# A minibinder against an archaeal ZPR1-type zinc finger protein

Our target was the zinc finger ZPR1-type domain-containing protein of a Thermoprotei archaeon.

Target sequence: MSLCIKRVVCTERKEKCPICGYESLTIRVAEHEIPYFGKVAIISERCEKCGYFHNDVYCLEVKEPRRYEYEVSSPEDMSVRVVRSRYGVIRIPELGVEITPGPLAEAFVSNIEGVLERITYIVEDFLLWEEDEEVKKRAREVLDLVNKVKRGEYKITLIIEDPTGNSAIIPPPEMKSKLRVALLSEEESSR

Starting binder: MRRLRPPPSLSRERRRRRRRGGESIEIVAYRSEDGIVALAIYRLRNGRWVLVDILYIALDPRLFQ

Backbone model:
Amino acid sequence: MSLCIKRVVCTERKEKCPICGYESLTIRVAEHEIPYFGKVAIISERCEKCGYFHNDVYCLEVKEPRRYEYEVSSPEDMSVRVVRSRYGVIRIPELGVEITPGPLAEAFVSNIEGVLERITYIVEDFLLWEEDEEVKKRAREVLDLVNKVKRGEYKITLIIEDPTGNSAIIPPPEMKSKLRVALLSEEESSR
Amino acid sequence: MRRLRPPPSLSRERRRRRRRGGESIEIVAYRSEDGIVALAIYRLRNGRWVLVDILYIALDPRLFQ
Repeated sequence: MSLCIKRVVCTERKEKCPICGYESLTIRVAEHEIPYFGKVAIISERCEKCGYFHNDVYCLEVKEPRRYEYEVSSPEDMSVRVVRSRYGVIRIPELGVEITPGPLAEAFVSNIEGVLERITYIVEDFLLWEEDEEVKKRAREVLDLVNKVKRGEYKITLIIEDPTGNSAIIPPPEMKSKLRVALLSEEESSR
Repeated sequence: MRRLRPPPSLSRERRRRRRRGGESIEIVAYRSEDGIVALAIYRLRNGRWVLVDILYIALDPRLFQ
């Protein structure tokens, strides 16, 4: 049994779209408890007319700054659930990469494969126009390593540092030994 | 704070705008003196280009140890 996010309450309303102005913006609010993460509200907005889209995750509970570390060493890890709040910084030292949220970052609920695919998507686009051969060689190396990680042929540590404590890595019970969680110091959280 | 990320420096920047799968993105590349490439990722949201994430790539992966 994979970890499941159990929805408790879901409400829906329509509002005026901030982009096109039509009363076509569907706002859904789902409140549910995520195992090991606690109670959250997921707010999604989608305009049925122009396609505007926004998601956010709000913690319904007060949490301490946290660092999550998960050992990714097999293809089975690809399905491990990842929640990144809009404040969560993702680091993968073995790939030499980091994803830092911008000021208008969106929270997301995904899995480890989805995190890797976010990296792949950007790096592939970057390779289409970057001209520096040493930079391009490094970018291709990152892509090659990501493919190996997905096949269980290269081990990485997925790290999420979140000053709000609202991110999570949620493995199934049989893989929980690969997860470490620690409180994030004030100096580490003040980025 | 041994894991502080260096800010982008005065390196030459590169810019490219792309449409992929009907979604508009813009990637602005910066390079630091310390061998970090920062890919600032902008998406078109609500009629504006907003900075949603920055992907940092160390040219030497040991820099992120």

Every structure and outcome here was computed, and none was measured.

## The target's helix and strand edge

We began with Arg14→Ser/Arg16→Ile, replacing binder arginines that rested on target Trp129. Binding was predicted to be preserved. Ser14 had no steady partner and Ile16 only grazed the ring, so the arginines seemed dispensable. The start remained the parent sequence, which only an improvement could replace.

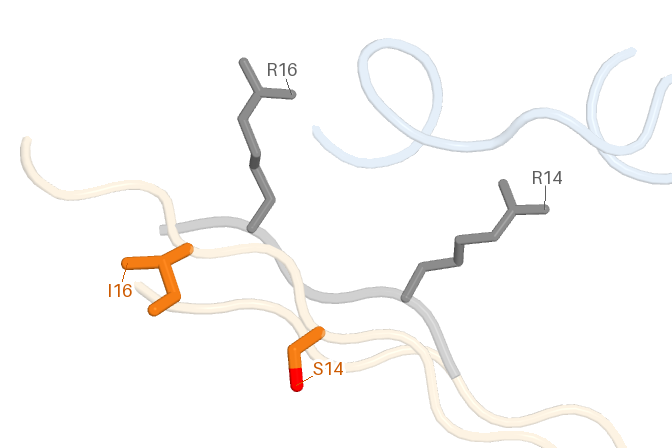
Arg14→Ser/Arg16→Ile, with the old binder overlaid on the new pose, old side chains gray, new ones orange, and no target residue (otherwise blue) near enough to draw. The close-ups each come from a single predicted structure, whose polar contacts are dashed; the text goes by what most predictions agree on, which may be fewer bonds.

In Arg20→Tyr/Phe64→Ile, the arginine had touched target Tyr121, and the phenylalanine Gly96 and Val97. This variant was expected to bind as well as the parent sequence. Tyr20 found no lasting contact, while Ile64 covered the old patch plus target Arg91 and Glu98, suggesting that a ring was unnecessary there.

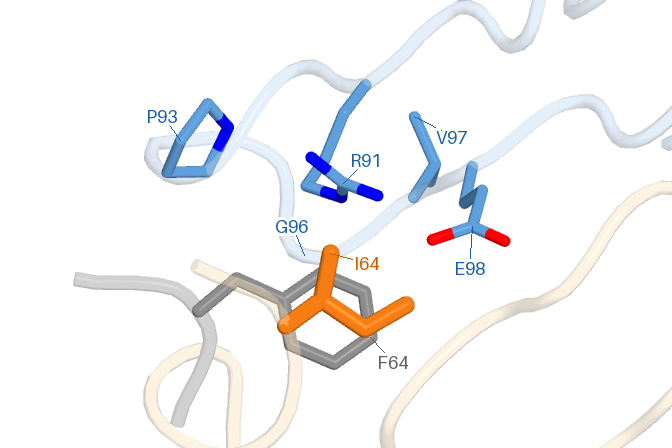
Phe64→Ile with target Arg91, Pro93 and Gly96–Glu98.

Next came Ile25→Phe/Ile54→Leu. Ile25 had met target Tyr121, and Ile54 had paired backbones with Thr100. The computed call was no difference. Phe25 lay against target Ile122 and Asp125 instead, and Leu54 kept the pairing, which needs no particular side chain.

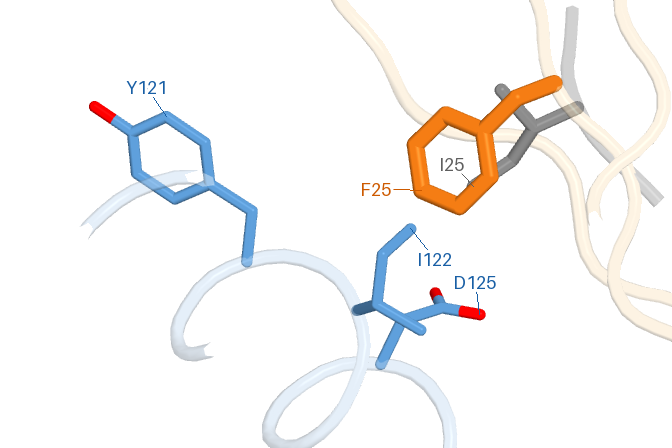
Ile25→Phe with target Tyr121, Ile122 and Asp125.

Arg5→Tyr/Ala29→Gly replaced an arginine salt-bridged to target Glu98 but close to positive Arg91, and an alanine against Phe126 and Trp129. Predicted binding held steady. Tyr5 disengaged and Gly29 only brushed target Trp129; perhaps the arginine's attraction and repulsion had cancelled.

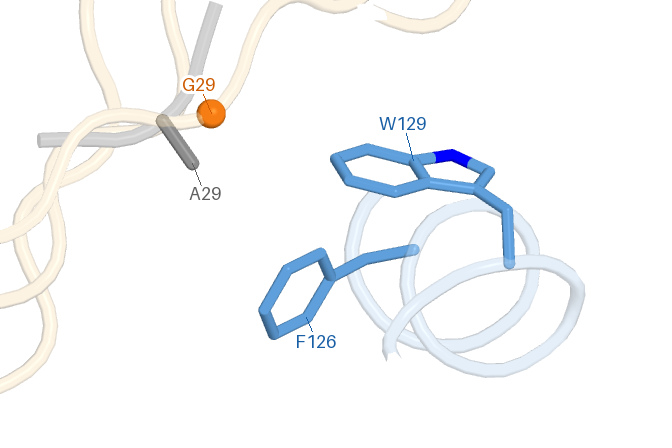
Ala29→Gly with target Phe126 and Trp129.

Before Arg18→Lys/Ile27→Val, the arginine formed a salt bridge with target Asp125, and the isoleucine contacted Ile122, Asp125 and Trp129. We could expect an equally tight binder. Lys18 hardly reached the aspartate, while Val27 retained target Ile122 and Trp129, so the salt bridge looked expendable.

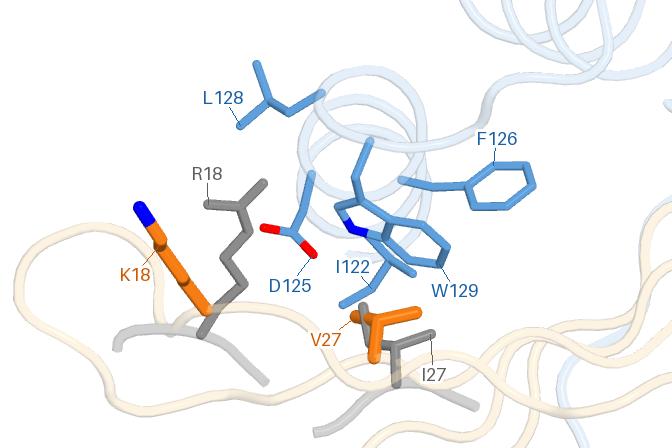
Arg18→Lys/Ile27→Val with target Ile122, Asp125, Phe126 and Trp129.

Arg5→Pro/Arg16→Lys revisited the arginines at target Glu98 and Trp129. The prediction was again no difference. Pro5 made no stable contact, and Lys16 lay along target Asp125 and Trp129, its long chain plausibly standing in for arginine's.

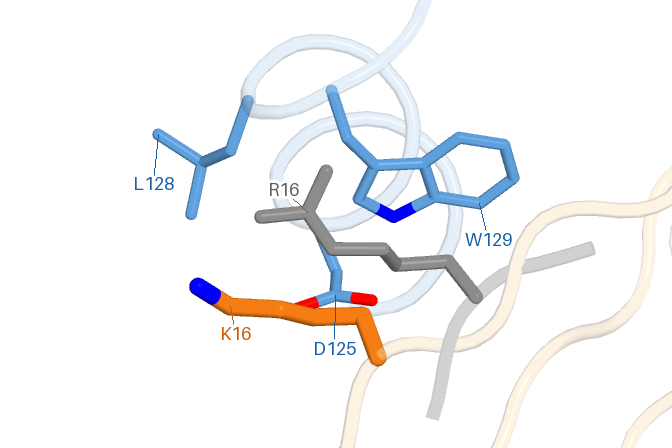
Arg16→Lys with target Asp125, Leu128 and Trp129.

## The rim, from target Glu45 to Glu130

Arg18→Tyr/Asn46→Arg changed the partners of target Asp125 and Tyr52. Predicted binding improved, and this design became the parent sequence. Tyr18 packed and hydrogen-bonded against the aspartate. Arg46 touched target Pro18, hydrogen-bonded to Tyr52 and formed a salt bridge with Glu45. Both side chains suited their acidic neighbours, and either could have supplied the gain.

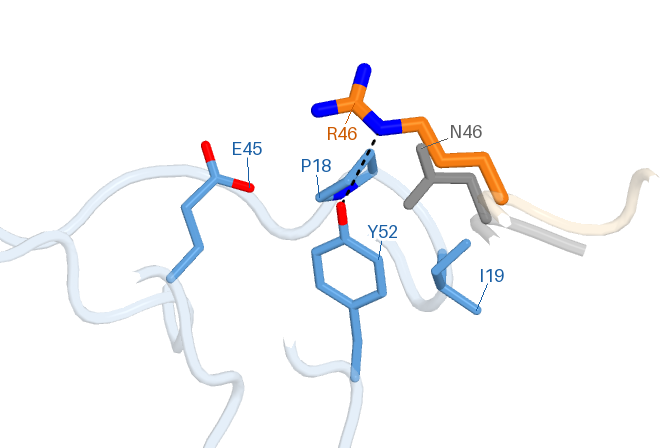
Asn46→Arg with target Pro18, Ile19, Glu45 and Tyr52.

Arg14→Ser/Asp53→Asn removed salt bridges to target Glu130 and Arg84, respectively. The variant was expected to match the parent sequence, and was set aside. Ser14 skimmed target Trp129 and Glu130, while Asn53 hydrogen-bonded to Arg84 and stayed against Ile99. A neutral partner apparently sufficed for that arginine.

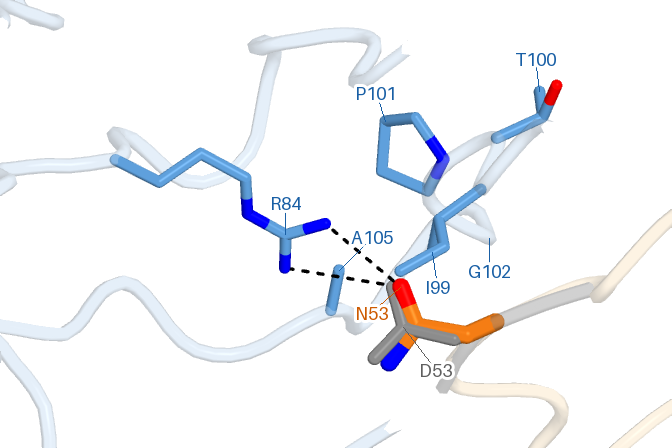
Asp53→Asn with target Arg84, Ile99–Gly102 and Ala105.

Glu13→Leu/Arg14→Ser/Val52→Thr/Asp53→Asn repeated that pair, also changing a glutamate without a steady partner and a valine backbone-bonded to target Gly102. The computed call was better, giving a new parent sequence. Leu13 settled against target Glu130, Asp132 and Val135. Ser14 hydrogen-bonded to Glu130, Asn53 to Arg84, and Thr52 kept the backbone bond. Exchanging an acid for a hydrophobic residue on this acidic rim probably helped, although Leu13 was never separated from Thr52.

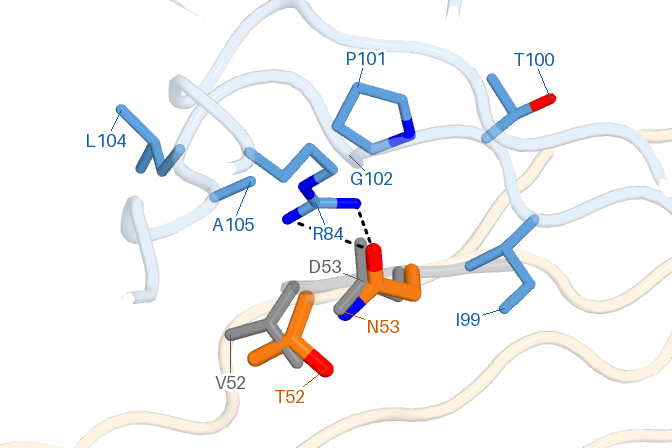
Val52→Thr/Asp53→Asn with target Arg84, Ile99–Gly102, Leu104 and Ala105.

## Around target Phe126 and along the paired strands

In Leu39→Ile/Phe64→Asn, the old residues had covered target Phe126 and Gly96/Val97, respectively. Binding was predicted to be impaired. Ile39 still met the ring, but Asn64 only skirted target Ile92, Pro93 and Gly96. Lost hydrophobic cover was a likely cause, though the branching of Ile39 may also have mattered.

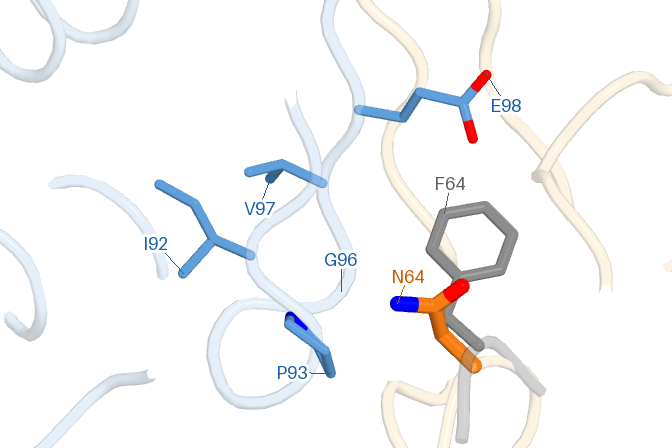
Phe64→Asn with target Ile92, Pro93 and Gly96–Glu98.

Ala29→Glu/Arg46→Asn altered the alanine on target Phe126 and the arginine paired with Glu45. This variant was expected to bind less tightly than the parent sequence. Glu29 sat near target Glu130, which lost its contacts with binder Leu13 and Ser14. Asn46 touched target Tyr52 and Phe53 instead of Glu45. Repulsion and the missing salt bridge could both have contributed.

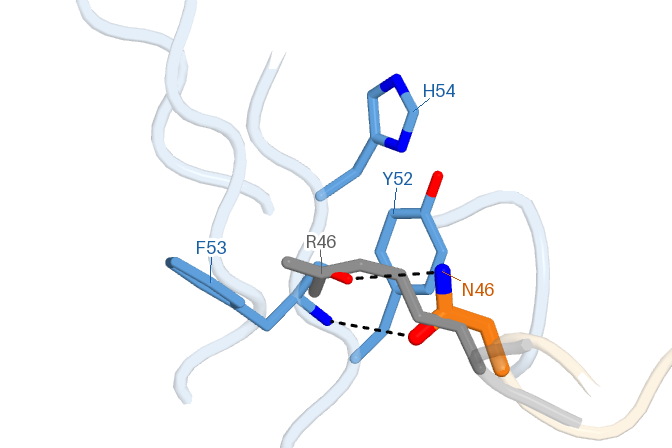
Arg46→Asn with target Tyr52, Phe53 and His54, the old binder overlaid on the new pose.

Then came Ser14→Thr/Ala29→Ser/Arg45→Pro/Tyr56→Thr. In order, the old residues had engaged target Glu130, Phe126, His54 with Glu106, and Glu98. The computed call was far worse, and the pose shifted. Thr14 moved to target Trp129, Ser29 left Phe126, Pro45 met Cys50 without the Glu106 salt bridge, and Thr56 kept only its backbone bond. Proline may have disrupted the binder strand, but no mutation could be singled out.

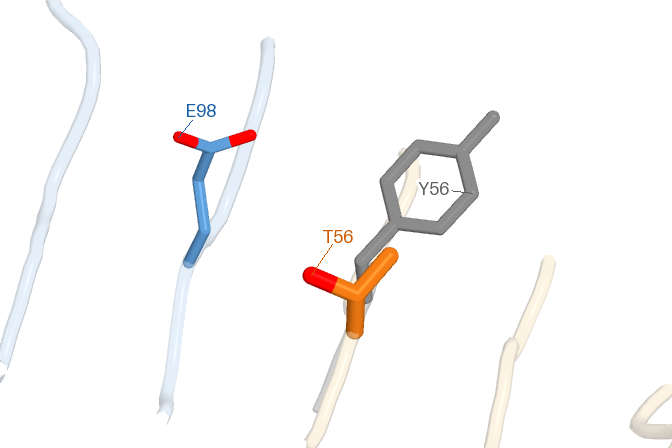
Tyr56→Thr with target Glu98, the old binder overlaid on the new pose.

Leu13→Asn/Arg16→Tyr/Leu39→Phe/Pro61→Tyr replaced residues lying on the target's Glu130/Asp132/Val135 patch, Trp129, Phe126 and Arg138, respectively. Predicted binding fell sharply. Asn13 and Tyr61 made only glancing contacts. Tyr16 and Phe39 both met target Phe126, while binder Ile27 lost it and Trp129. Crowding, along with losing the leucine at 13, offered a plausible explanation.

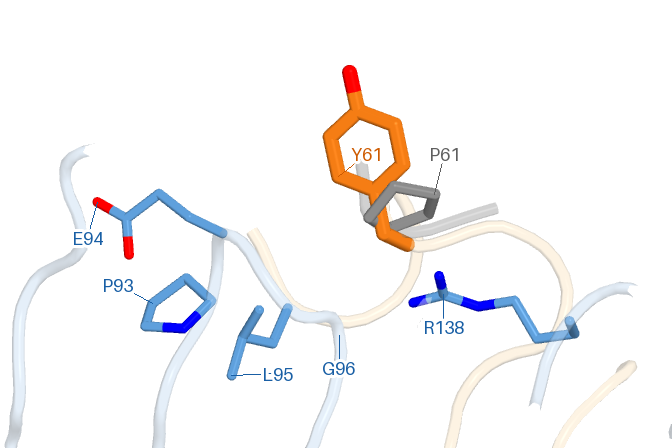
Pro61→Tyr with target Pro93–Gly96 and Arg138.

In Leu51→Ala/Ile54→Gln/Ala58→Asp/Leu59→Ile, the leucines had packed against target Pro103 and Val135/Arg138, while the middle pair made backbone bonds to Thr100, Gly96 and Arg138. We could expect a weaker binder. Those bonds survived, and Ala51 added one to target Leu104. However, Ile59 moved to target Glu134 and binder Phe64 lost its patch, suggesting that backbone pairing could not replace side-chain packing.

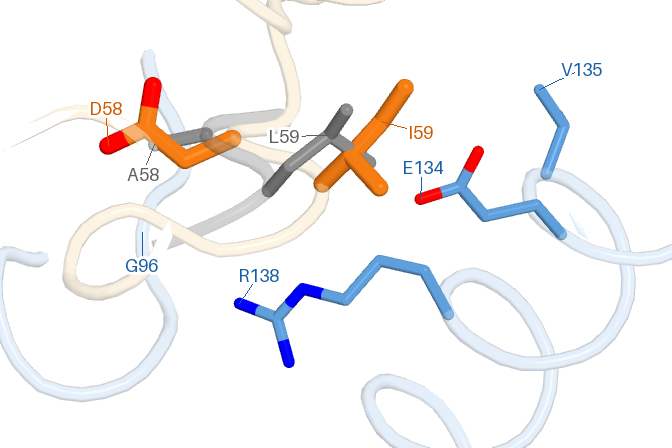
Ala58→Asp/Leu59→Ile with target Gly96, Glu134, Val135 and Arg138.

Asn53→Asp/Phe64→Met changed the residues facing target Arg84/Ile99 and Gly96/Val97. The computed call was no difference, so the parent sequence stayed. Asp53 restored the salt bridge without evident benefit, and Met64 covered the same patch, consistent with a preference for hydrophobic residues there.

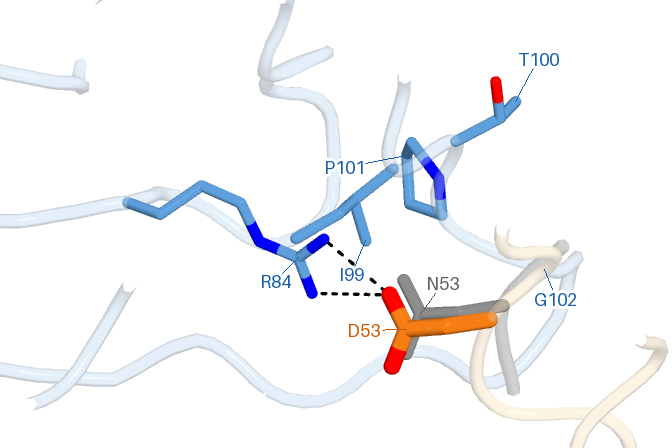
Asn53→Asp with target Arg84 and Ile99–Gly102.

Leu39→Phe/Tyr56→Lys replaced the leucine on target Phe126 and the tyrosine along Glu98. Predicted binding was impaired. Lys56 gained a salt bridge to that glutamate and Phe39 added target Ile122, but binder Ser14, Tyr18 and Arg20 each lost contacts. The bulkier Phe39 may have disturbed the fit, or the tyrosine ring may have been missed.

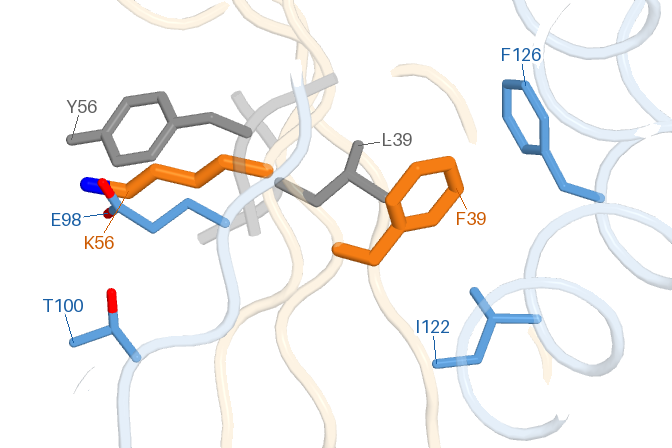
Leu39→Phe/Tyr56→Lys with target Glu98, Thr100, Ile122 and Phe126.

## What this target wants

The best design carried Glu13→Leu/Arg14→Ser/Arg18→Tyr/Asn46→Arg/Val52→Thr/Asp53→Asn and was predicted to bind far better than the start.

Final binder: MRRLRPPPSLSRLSRRRYRRGGESIEIVAYRSEDGIVALAIYRLRRGRWVLTNILYIALDPRLFQ

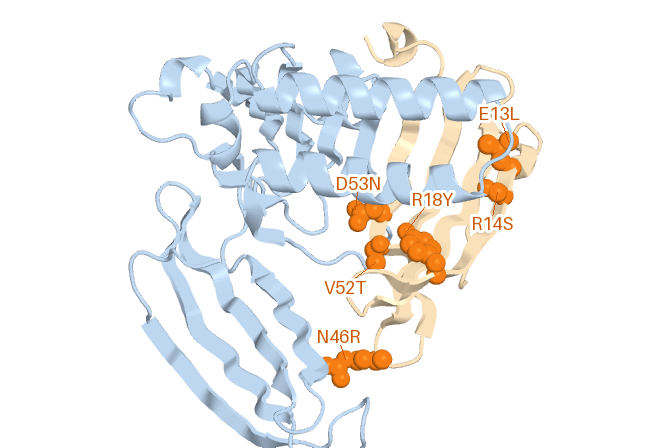
The final complex, target pale blue and binder pale orange, with changed side chains as orange spheres.

The predictions favor backbone pairing from binder positions 52, 54, 56 and 58 to the target's Gly96–Gly102 edge, and compact hydrophobic cover for target Ile122, Phe126 and Trp129: Ile or Val at 27, a small residue at 29 and Leu at 39. They favor Leu13 and Leu59 around target Val135, Tyr56 along Glu98, and Phe, Ile or Met at 64. For the target's acids, they favor Tyr18 at Asp125, Arg45 at Glu106 and Arg46 at Glu45, while Asn or Asp at 53 suits target Arg84.

Because mutations came in groups, the warnings are tentative. The predictions argue against an acid at binder position 29, proline at 45, extra bulk at 39 or 61, asparagine at 13 or 64, and trading packing for a salt bridge.